A tyrosine near the start of a beta strand, followed by a run of small and hydrophobic residues, was the landmark of this site on 3-hydroxylacyl-ACP dehydratase from a Gammaproteobacteria bacterium.

The target sequence was: MKLDRNAICELIPHAGTMCLLDGVETWDENRIICTARTHYSPDNPLRSARGVPAITALEYGAQAMAVHGGLRARIQRRCISNGYLAAVHDARFHIDRLDLVQQPLIIDAVRLISSDMNQIYQIEIRATKLSIAEARLTIINLLELER

The starting design, a helical minibinder of 94 residues, was: MSEEIKKLIEKIKKLKKELGEYDDYFVLPILGNALFYLQGGKGLLKDEEKKIMYEYIKAKIEAFKKYKDKLKGDKKLYERILKAFEEFLKLPII

The predicted pose of the binder on its target:
Amino acid sequence: MKLDRNAICELIPHAGTMCLLDGVETWDENRIICTARTHYSPDNPLRSARGVPAITALEYGAQAMAVHGGLRARIQRRCISNGYLAAVHDARFHIDRLDLVQQPLIIDAVRLISSDMNQIYQIEIRATKLSIAEARLTIINLLELER
Amino acid sequence: MSEEIKKLIEKIKKLKKELGEYDDYFVLPILGNALFYLQGGKGLLKDEEKKIMYEYIKAKIEAFKKYKDKLKGDKKLYERILKAFEEFLKLPII
């Protein structure tokens, strides 16, 4: 099941150019594969004078997890719970700048653990056969911050 | 935990609650990221991971600085949020 950028941005509403993903290629209960071309766009909000730093790959991963959570919630007829990236483990970045990659990014996110409070994913970001970044990411619900 | 960090945590919690009705899903996650980071990741983050999270949050704060005037929310609230983010950026990385 594929989604385009408009469907993604409606599911995880972000102001304009902060919606970084441009598609969902496939997904199931435990995995989502997204694409993006915004890393080499001149109007990427994460761009600085030095380009788009590799650390921003984490935001691409976080948005993929959010889309996956929204899709899973929709199938379960639950309200979509907003979440945010809280923790990163075992992160490796194989390049310094995303904007130098002139090919679409593939964001491959595999859900490892799911609880009422936390979602933990293994993220791999690549372009064609080039490995760009990997990390284990924790998303928590925004309501949990009040505790 | 220093008193400066405790005060910033309480400030961010208050701003997050105030923003919740007006967020266009750009700023609220940054407040959440910063809040969790200041609380020491609730034990989930090692020192190297804290640095990675800090740089990630910094990148998003810089994006907010560039785009805040184009966002739908309350401009006075955004200025208070910006000041809190500037306080965040002045703290030493653990």
């Amino acid at each position: 099941m594929k989604l385009d950028r408009n469907a993604i941005c409606e599911l995880i509403p972000h102001a304009g150019t902060m919606c970084l993903l441009d598609g969902v290629e496939t997904w199931d209960e435990n995995r989502i594969i997204c694409t993006a071309r915004t890393h080499y766009s001149p109007d990427n909000p994460l761009r600085s004078a030095r380009g788009v730093p590799a650390i921003t790959a984490l935001e691409y991963g976080a948005q993929a997890m959010a889309v996956h959570g929204g899709l899973r919630a929709r199938i379960q007829r639950r309200c979509i719970s907003n979440g945010y990236l809280a923790a990163v483990h075992d992160a490796r970045f194989h390049i310094d700048r995303l904007d130098l990659v002139q090919q679409p990014l593939i964001i491959d996110a595999v859900r490892l653990i799911s609880s009422d409070m936390n979602q933990i994913y293994q993220i791999e970001i690549r372009a064609t056969k080039l490995s760009i970044a990997e990390a284990r990411l924790t998303i928590i619900n925004l309501l949990e911050l009040e505790r | 935990m220093s008193e400066e960090i405790k005060k910033l945590i309480e400030k961010i919690k208050k701003l997050k609650k105030e923003l919740g009705e007006y967020d266009d899903y750009f700023v609220l996650p940054i407040l959440g990221n910063a809040l969790f980071y200041l609380q020491g990741g609730k034990g989930l983050l090692k020192d190297e991971e804290k640095k990675i999270m800090y740089e990630y949050i910094k990148a998003k704060i810089e994006a907010f600085k560039k785009y805040k005037d184009k966002l739908k929310g309350d401009k006075k609230l955004y200025e208070r949020i910006l000041k809190a983010f500037e306080e965040f950026l002045k703290l030493p990385i653990i």

All structures and effects on binding described here were computed, and none was tested by experiment.

The binder's second and third helices lay against the target strand running from G83 through the tyrosine, Y84, to H89. Its third helix also reached a target helix bearing I55 and E59. Each candidate was compared with the working design, the best so far. Throughout, mutated residues belong to the binder, and the residues they touch belong to the target.

The first candidate changed K to I at position 16 and P to K at position 29. K16, in the first helix, had rested on target L142, and P29, in the second, on Y84. Edited this way, the binder was predicted to bind more strongly, and it became the working design. I16 only grazed L145, while K29 stayed on Y84 and hydrogen bonded to the backbone of G83. Lysine's long stem and donor tip plausibly suited this spot, though the two mutations shared the credit.

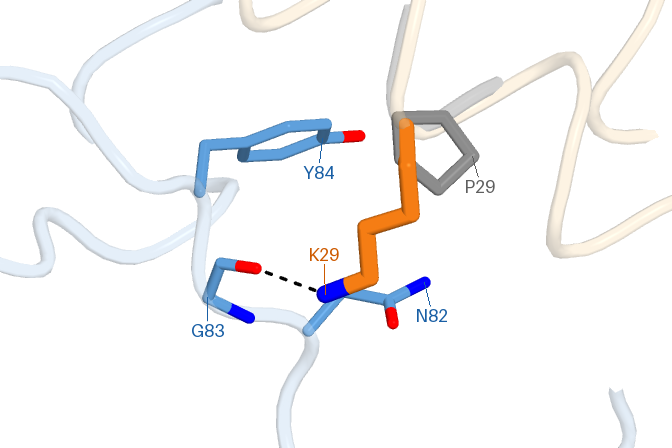
P to K at position 29 beside target N82, G83 and Y84, with the old side chain gray, the new one orange and target residues blue. The close-ups each come from a single predicted structure, whose polar contacts are dashed; the text counts only contacts that most of the models share.

Next came Y to W at position 25 and K to Y at position 29. Y25, in a loop, had touched target I12, P13, H14 and N82, while K29 held G83 and Y84. With both in place, predicted binding fell. W25 lost H14, and Y29 left the strand for that same histidine. Giving up the strand contacts may have been the cost.

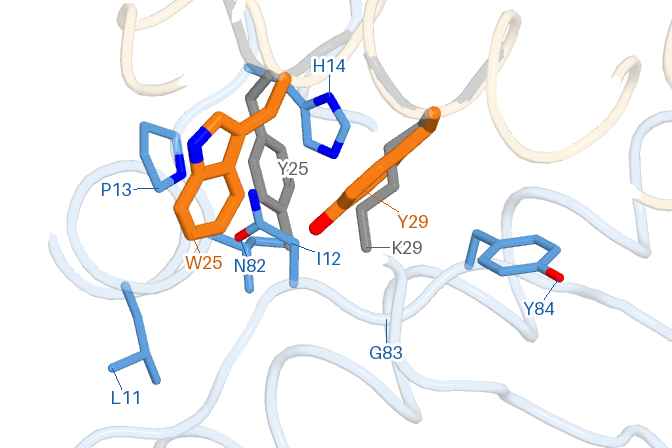
Y to W at position 25 and K to Y at position 29, near target P13, H14 and Y84.

Another candidate made F to L at position 26 and M to F at position 53. F26, in the second helix, had covered target H14 and M18, and M53, in the third, lay along L85, A87 and V88. Once these were made, the modelled grip was looser. L26 kept only M18, and F53 touched L85 and A86. Leucine perhaps lacked reach, or the rigid ring followed the strand less well than flexible methionine.

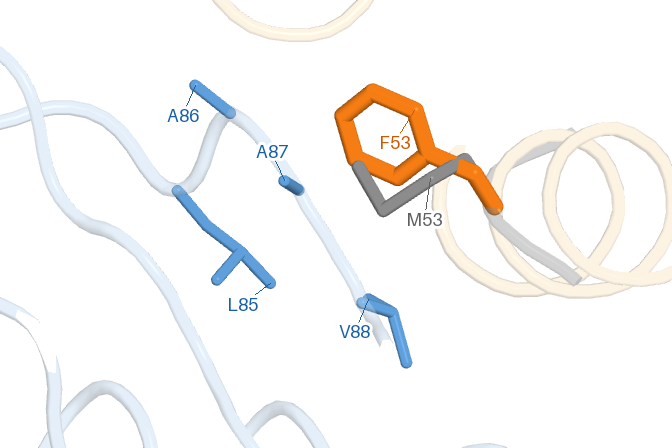
M to F at position 53, against target L85 through V88.

F to W at position 26 was then paired with F to L at position 36. F26 had contacted target H14 and M18, and F36, further along its helix, Y84, A86, I140, E144 and L145. Relative to the working design, the pair left the predicted association about the same, and was not kept. W26 preserved both partners, and L36 retained Y84, A86 and L145. A smaller hydrophobic residue apparently sufficed at 36, unless the tryptophan offset a loss.

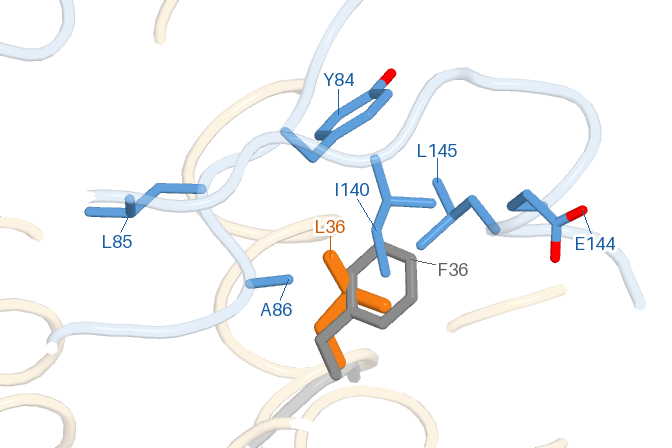
F to L at position 36, among target Y84, A86, I140 and L145.

The following candidate carried K to R at position 29 and K to E at position 66. K29 had engaged target G83 and Y84, and K66, late in the third helix, had hydrogen bonded to the backbone of R47. There was reason to expect weaker binding. R29 kept the G83 bond but traded Y84 for H14, and E66 shifted to S48 and the backbone of A49. Glutamate cannot donate a hydrogen bond as lysine does, so either mutation might have been responsible.

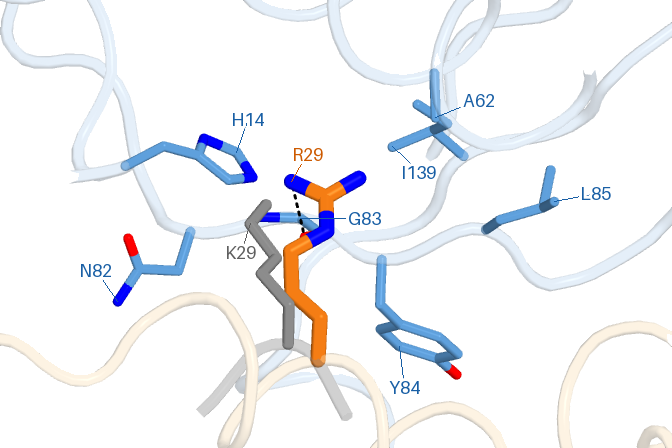
K to R at position 29, near target H14, G83 and Y84.

Two third-helix mutations followed, E to H at position 49 and E to L at position 55. E49 had touched target V88 and hydrogen bonded to H89, while E55 merely brushed I55. So edited, the binder was expected to bind about as strongly. H49 stayed against V88 and H89 and bonded to the backbone of V88 and D90, and L55 settled on target I55. One polar arrangement seemed able to replace another at the strand's end.

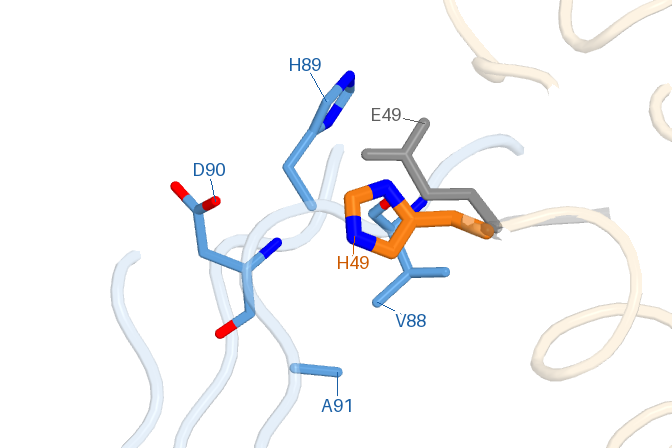
E to H at position 49, beside target V88, H89 and D90.

Then came L to W at position 45 and Y to W at position 56. L45, in a loop, had rested on target A87. Y56, in the third helix, had nestled against L58, E59 and L85, hydrogen bonding to E59. With both tryptophans in place, predicted binding fell sharply. W45 added a bond to the backbone of A86, and W56 kept the old contacts and reached A62. Elsewhere, binder K29 lost its G83 bond, and binder K60 its packing against E59. The bulky rings may have crowded the interface, although the contacts did not clearly explain so large a drop.

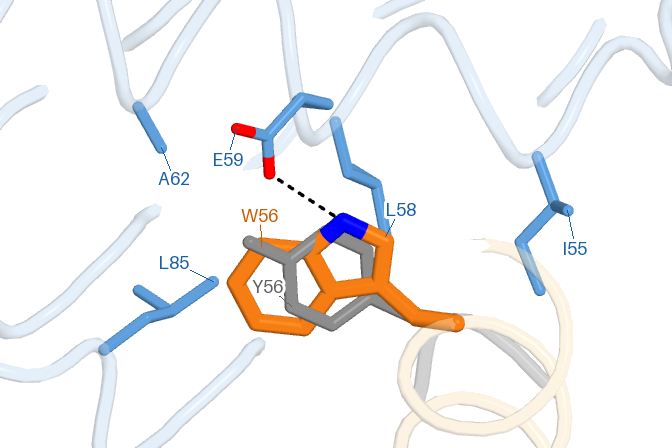
Y to W at position 56, among target L58, E59, A62 and L85.

K to Y at position 29 was next combined with I to N at position 52. K29 had held target G83 and Y84, and I52, in the third helix, V88. Once these were made, the computed grip was far looser. Y29 again left the strand, now for P13, H14 and L142, and N52 touched target I55 instead of V88. Both mutations abandoned the strand, and a polar amide was probably a poor neighbor for hydrophobic side chains.

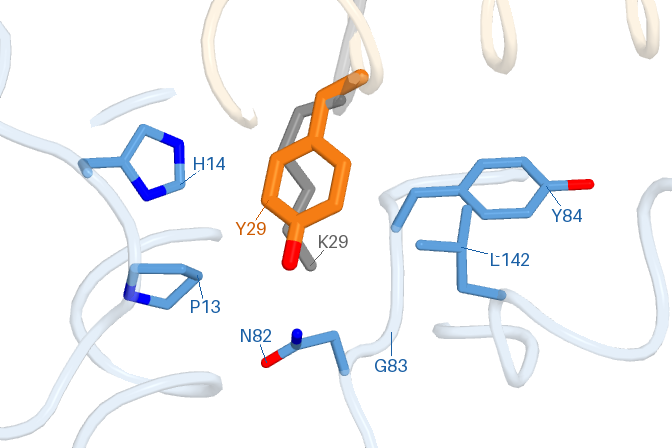
K to Y at position 29, near target P13, H14, Y84 and L142.

The next candidate changed L to V at position 8 and N to S at position 33. L8, in the first helix, had no lasting target contact, and N33, in the second, hydrogen bonded to the backbone of L85. Relative to the working design, the pair strengthened the predicted association, and both were carried forward. V8 remained off the interface, and S33 kept the bond. Binder I16 gained target L145 and R147, and K17 also reached R147, although K29 lost its G83 bond and Y25 lost I12 and H14. The shorter side chains may have let the helices settle differently, but neither was tested alone.

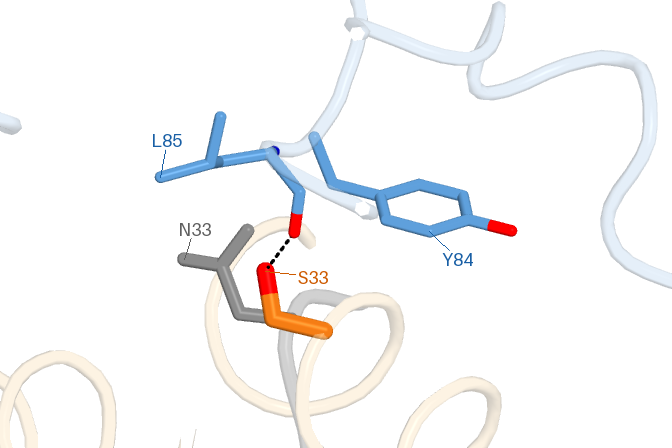
N to S at position 33, beside target Y84 and L85.

L to V at position 44 then came with E to A at position 55. L44, in a loop, had only skimmed target H89, and E55 now leaned on I55. Binding was expected to be neither stronger nor weaker. V44 lightly touched A87 and H89, and A55 still met target I55, suggesting that the acid group was dispensable.

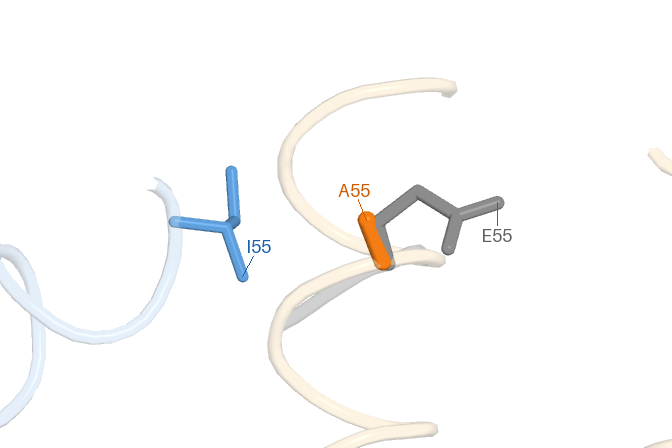
E to A at position 55, next to target I55.

Another candidate joined L to V at position 44 with L to M at position 45. The leucines had brushed target H89 and rested on A87, respectively. Changed this way, the binder was predicted to bind about as strongly. V44 made a backbone hydrogen bond to H89, while binder E49 lost its own bond to that residue. M45 stayed on A87, where a flexible hydrophobic chain apparently served as well as leucine.

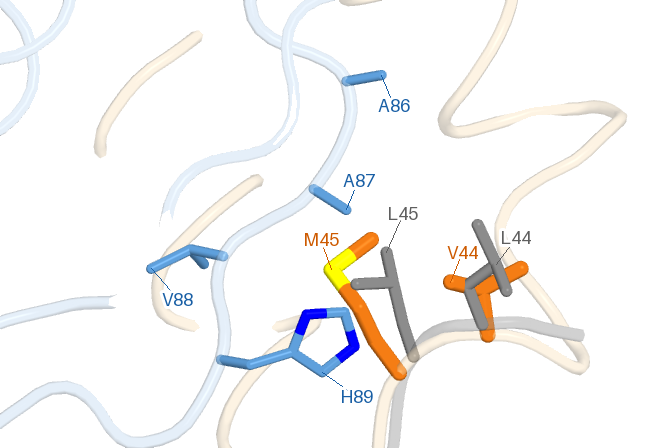
L to V at position 44 and L to M at position 45, along target A86 through H89.

G to A at position 20 was tried with E to A at position 55. G20, in a loop, had grazed target R147, and E55 had touched I55. With both in place, predicted binding stayed level. A20 grazed E146 instead, and A55 kept its partner. Binder I16, K17 and L19 all let go of R147, so contact with the target's last residue probably mattered little.

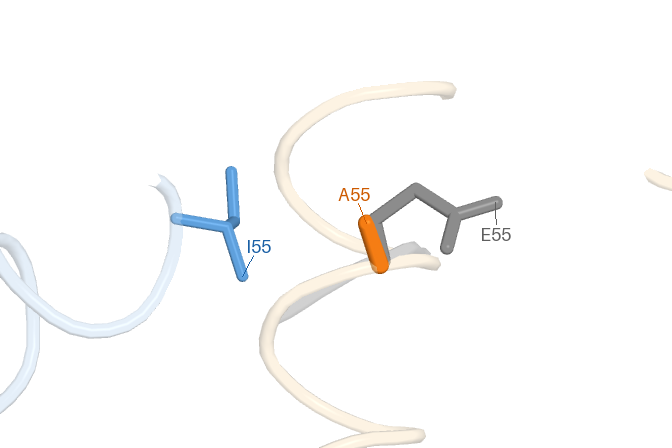
E to A at position 55, with target I55 alongside.

Next were E to K at position 21 and L to V at position 44, both in loops. E21 had no steady partner, and L44 had skimmed target H89. Once these were made, the modelled grip was about as tight as before. K21 found no partner either, V44 brushed A87 and H89, and the R147 contacts disappeared again. The reversed charge was presumably too far from the target to matter.

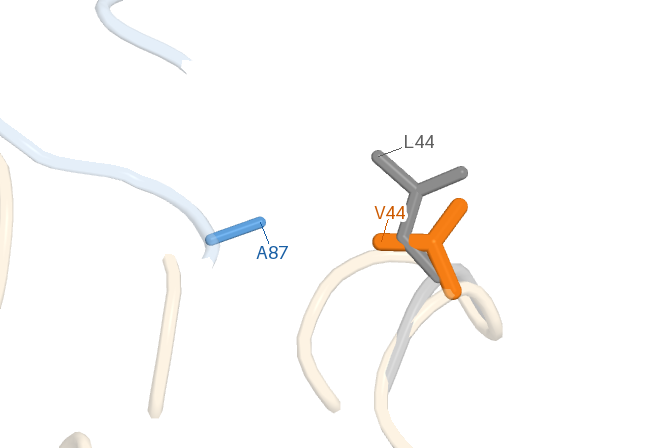
L to V at position 44, near target A87.

The following candidate made Y to A at position 25 and F to Y at position 26. Y25 had touched target P13, N82 and L142, and F26 had covered H14 and M18. Relative to the working design, these did not appreciably alter the predicted association. A25 kept only P13, while Y26 retained both partners. The ring at 25 therefore looked expendable, at least with an aromatic neighbor at 26.

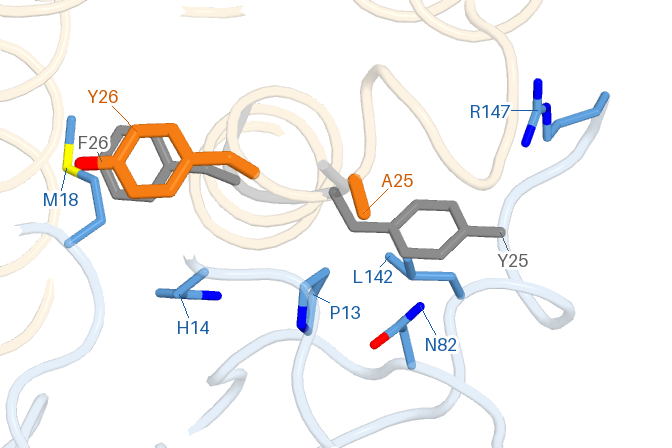
Y to A at position 25 and F to Y at position 26, near target P13, H14, M18 and N82.

L to V at position 44 was also paired with E to S at position 48. L44 had lightly touched target H89, and E48, in the third helix, had made no regular contact. There was reason to expect much the same binding. V44 still skimmed H89 and S48 stayed clear, consistent with both positions being peripheral.

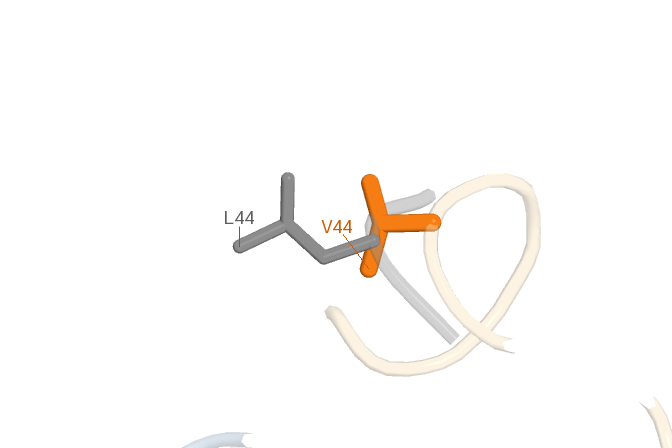
L to V at position 44, with no target residue close enough to be drawn.

Then came F to R at position 26 and A to V at position 59. F26 had lain on target H14 and M18, while A59, in the third helix, just reached L46 and I55. So edited, the binder was predicted to bind far less strongly. Its pose shifted, R26 moved to N82, and V59 only brushed L46, I55 and T56. A charged side chain likely suited the patch around M18 poorly, though the bulkier valine could have contributed.

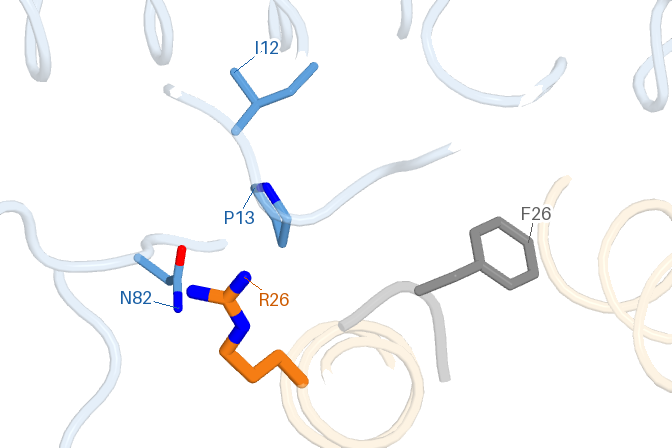
F to R at position 26 near target I12, P13 and N82, with the old binder laid onto the new pose.

L to M at position 45 was next combined with F to Y at position 64. L45 had rested on target A87, and F64, in the third helix, had no stable target contact. With both in place, computed binding held level. M45 kept A87 and Y64 stayed off the interface, as might be expected of conservative replacements.

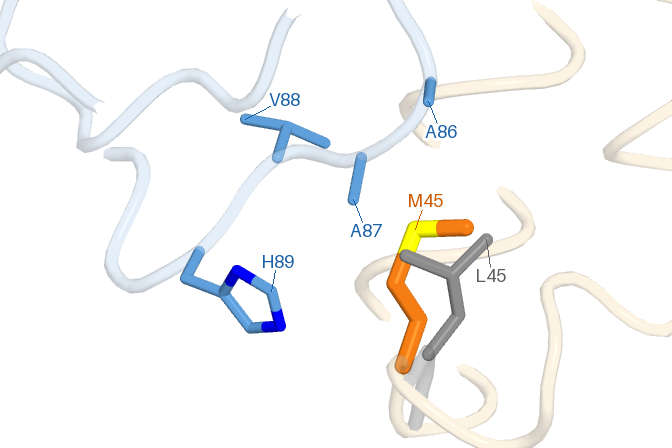
L to M at position 45, beside target A86 through H89.

Another candidate changed F to W at position 26 and S to M at position 33. F26 had covered target H14 and M18, and S33 had bonded to the backbone of L85. Once these were made, the predicted grip was looser. W26 kept both partners, while M33 pressed against Y84 and L85 without the hydrogen bond. Since tryptophan had been tolerated in an earlier pairing, the lost bond or methionine's bulk was the likelier cause.

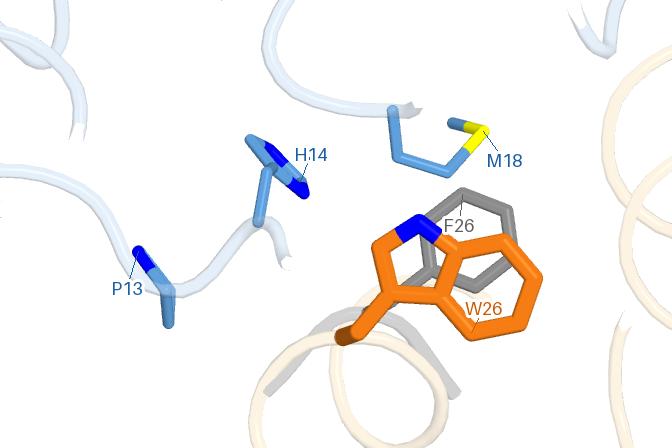
F to W at position 26, against target P13, H14 and M18.

The best design overall carried L to V at position 8, K to I at position 16, P to K at position 29 and N to S at position 33. It was predicted to bind better than the start, with a confidently modelled interface.

Its sequence was: MSEEIKKVIEKIKKLIKELGEYDDYFVLKILGSALFYLQGGKGLLKDEEKKIMYEYIKAKIEAFKKYKDKLKGDKKLYERILKAFEEFLKLPII

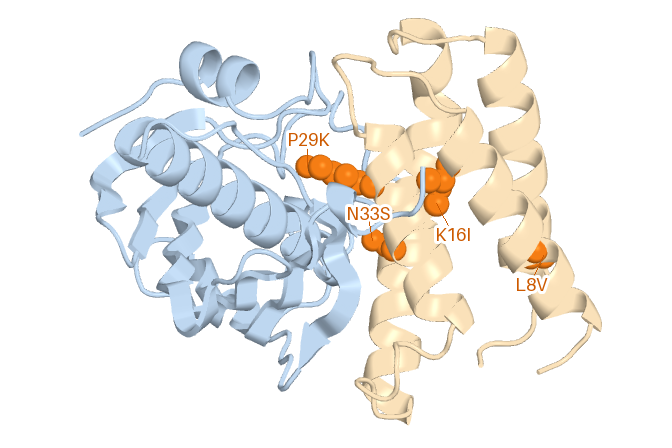
The whole final complex, with the target pale blue, the binder pale orange and side chains that differ from the start as orange spheres.

The predictions favored a binder that followed the target strand closely. That meant lysine at position 29 against Y84, a small polar residue at 33 bonding to the backbone of L85, and hydrophobic residues at 36, 45, 52 and 53 covering Y84 through V88. Position 49 took either polar residue tried beside H89. On one flank, an aromatic ring at 26 covered target H14 and M18. On the other, binder Y56 and K60 met target E59 with a hydrogen bond and a salt bridge, and binder K66 bonded to the backbone of R47, though K60 was never varied. Binder positions 20, 21, 44, 48, 55 and 64 tolerated the changes tried.

Because mutations came in pairs, the cautions remained inferences. The predictions disfavored candidates with leucine or arginine at 26, tyrosine or arginine at 29, methionine at 33, asparagine at 52, phenylalanine at 53, or tryptophans at both 45 and 56. They favored moderate side chains that fitted the strand and met its backbone over added bulk.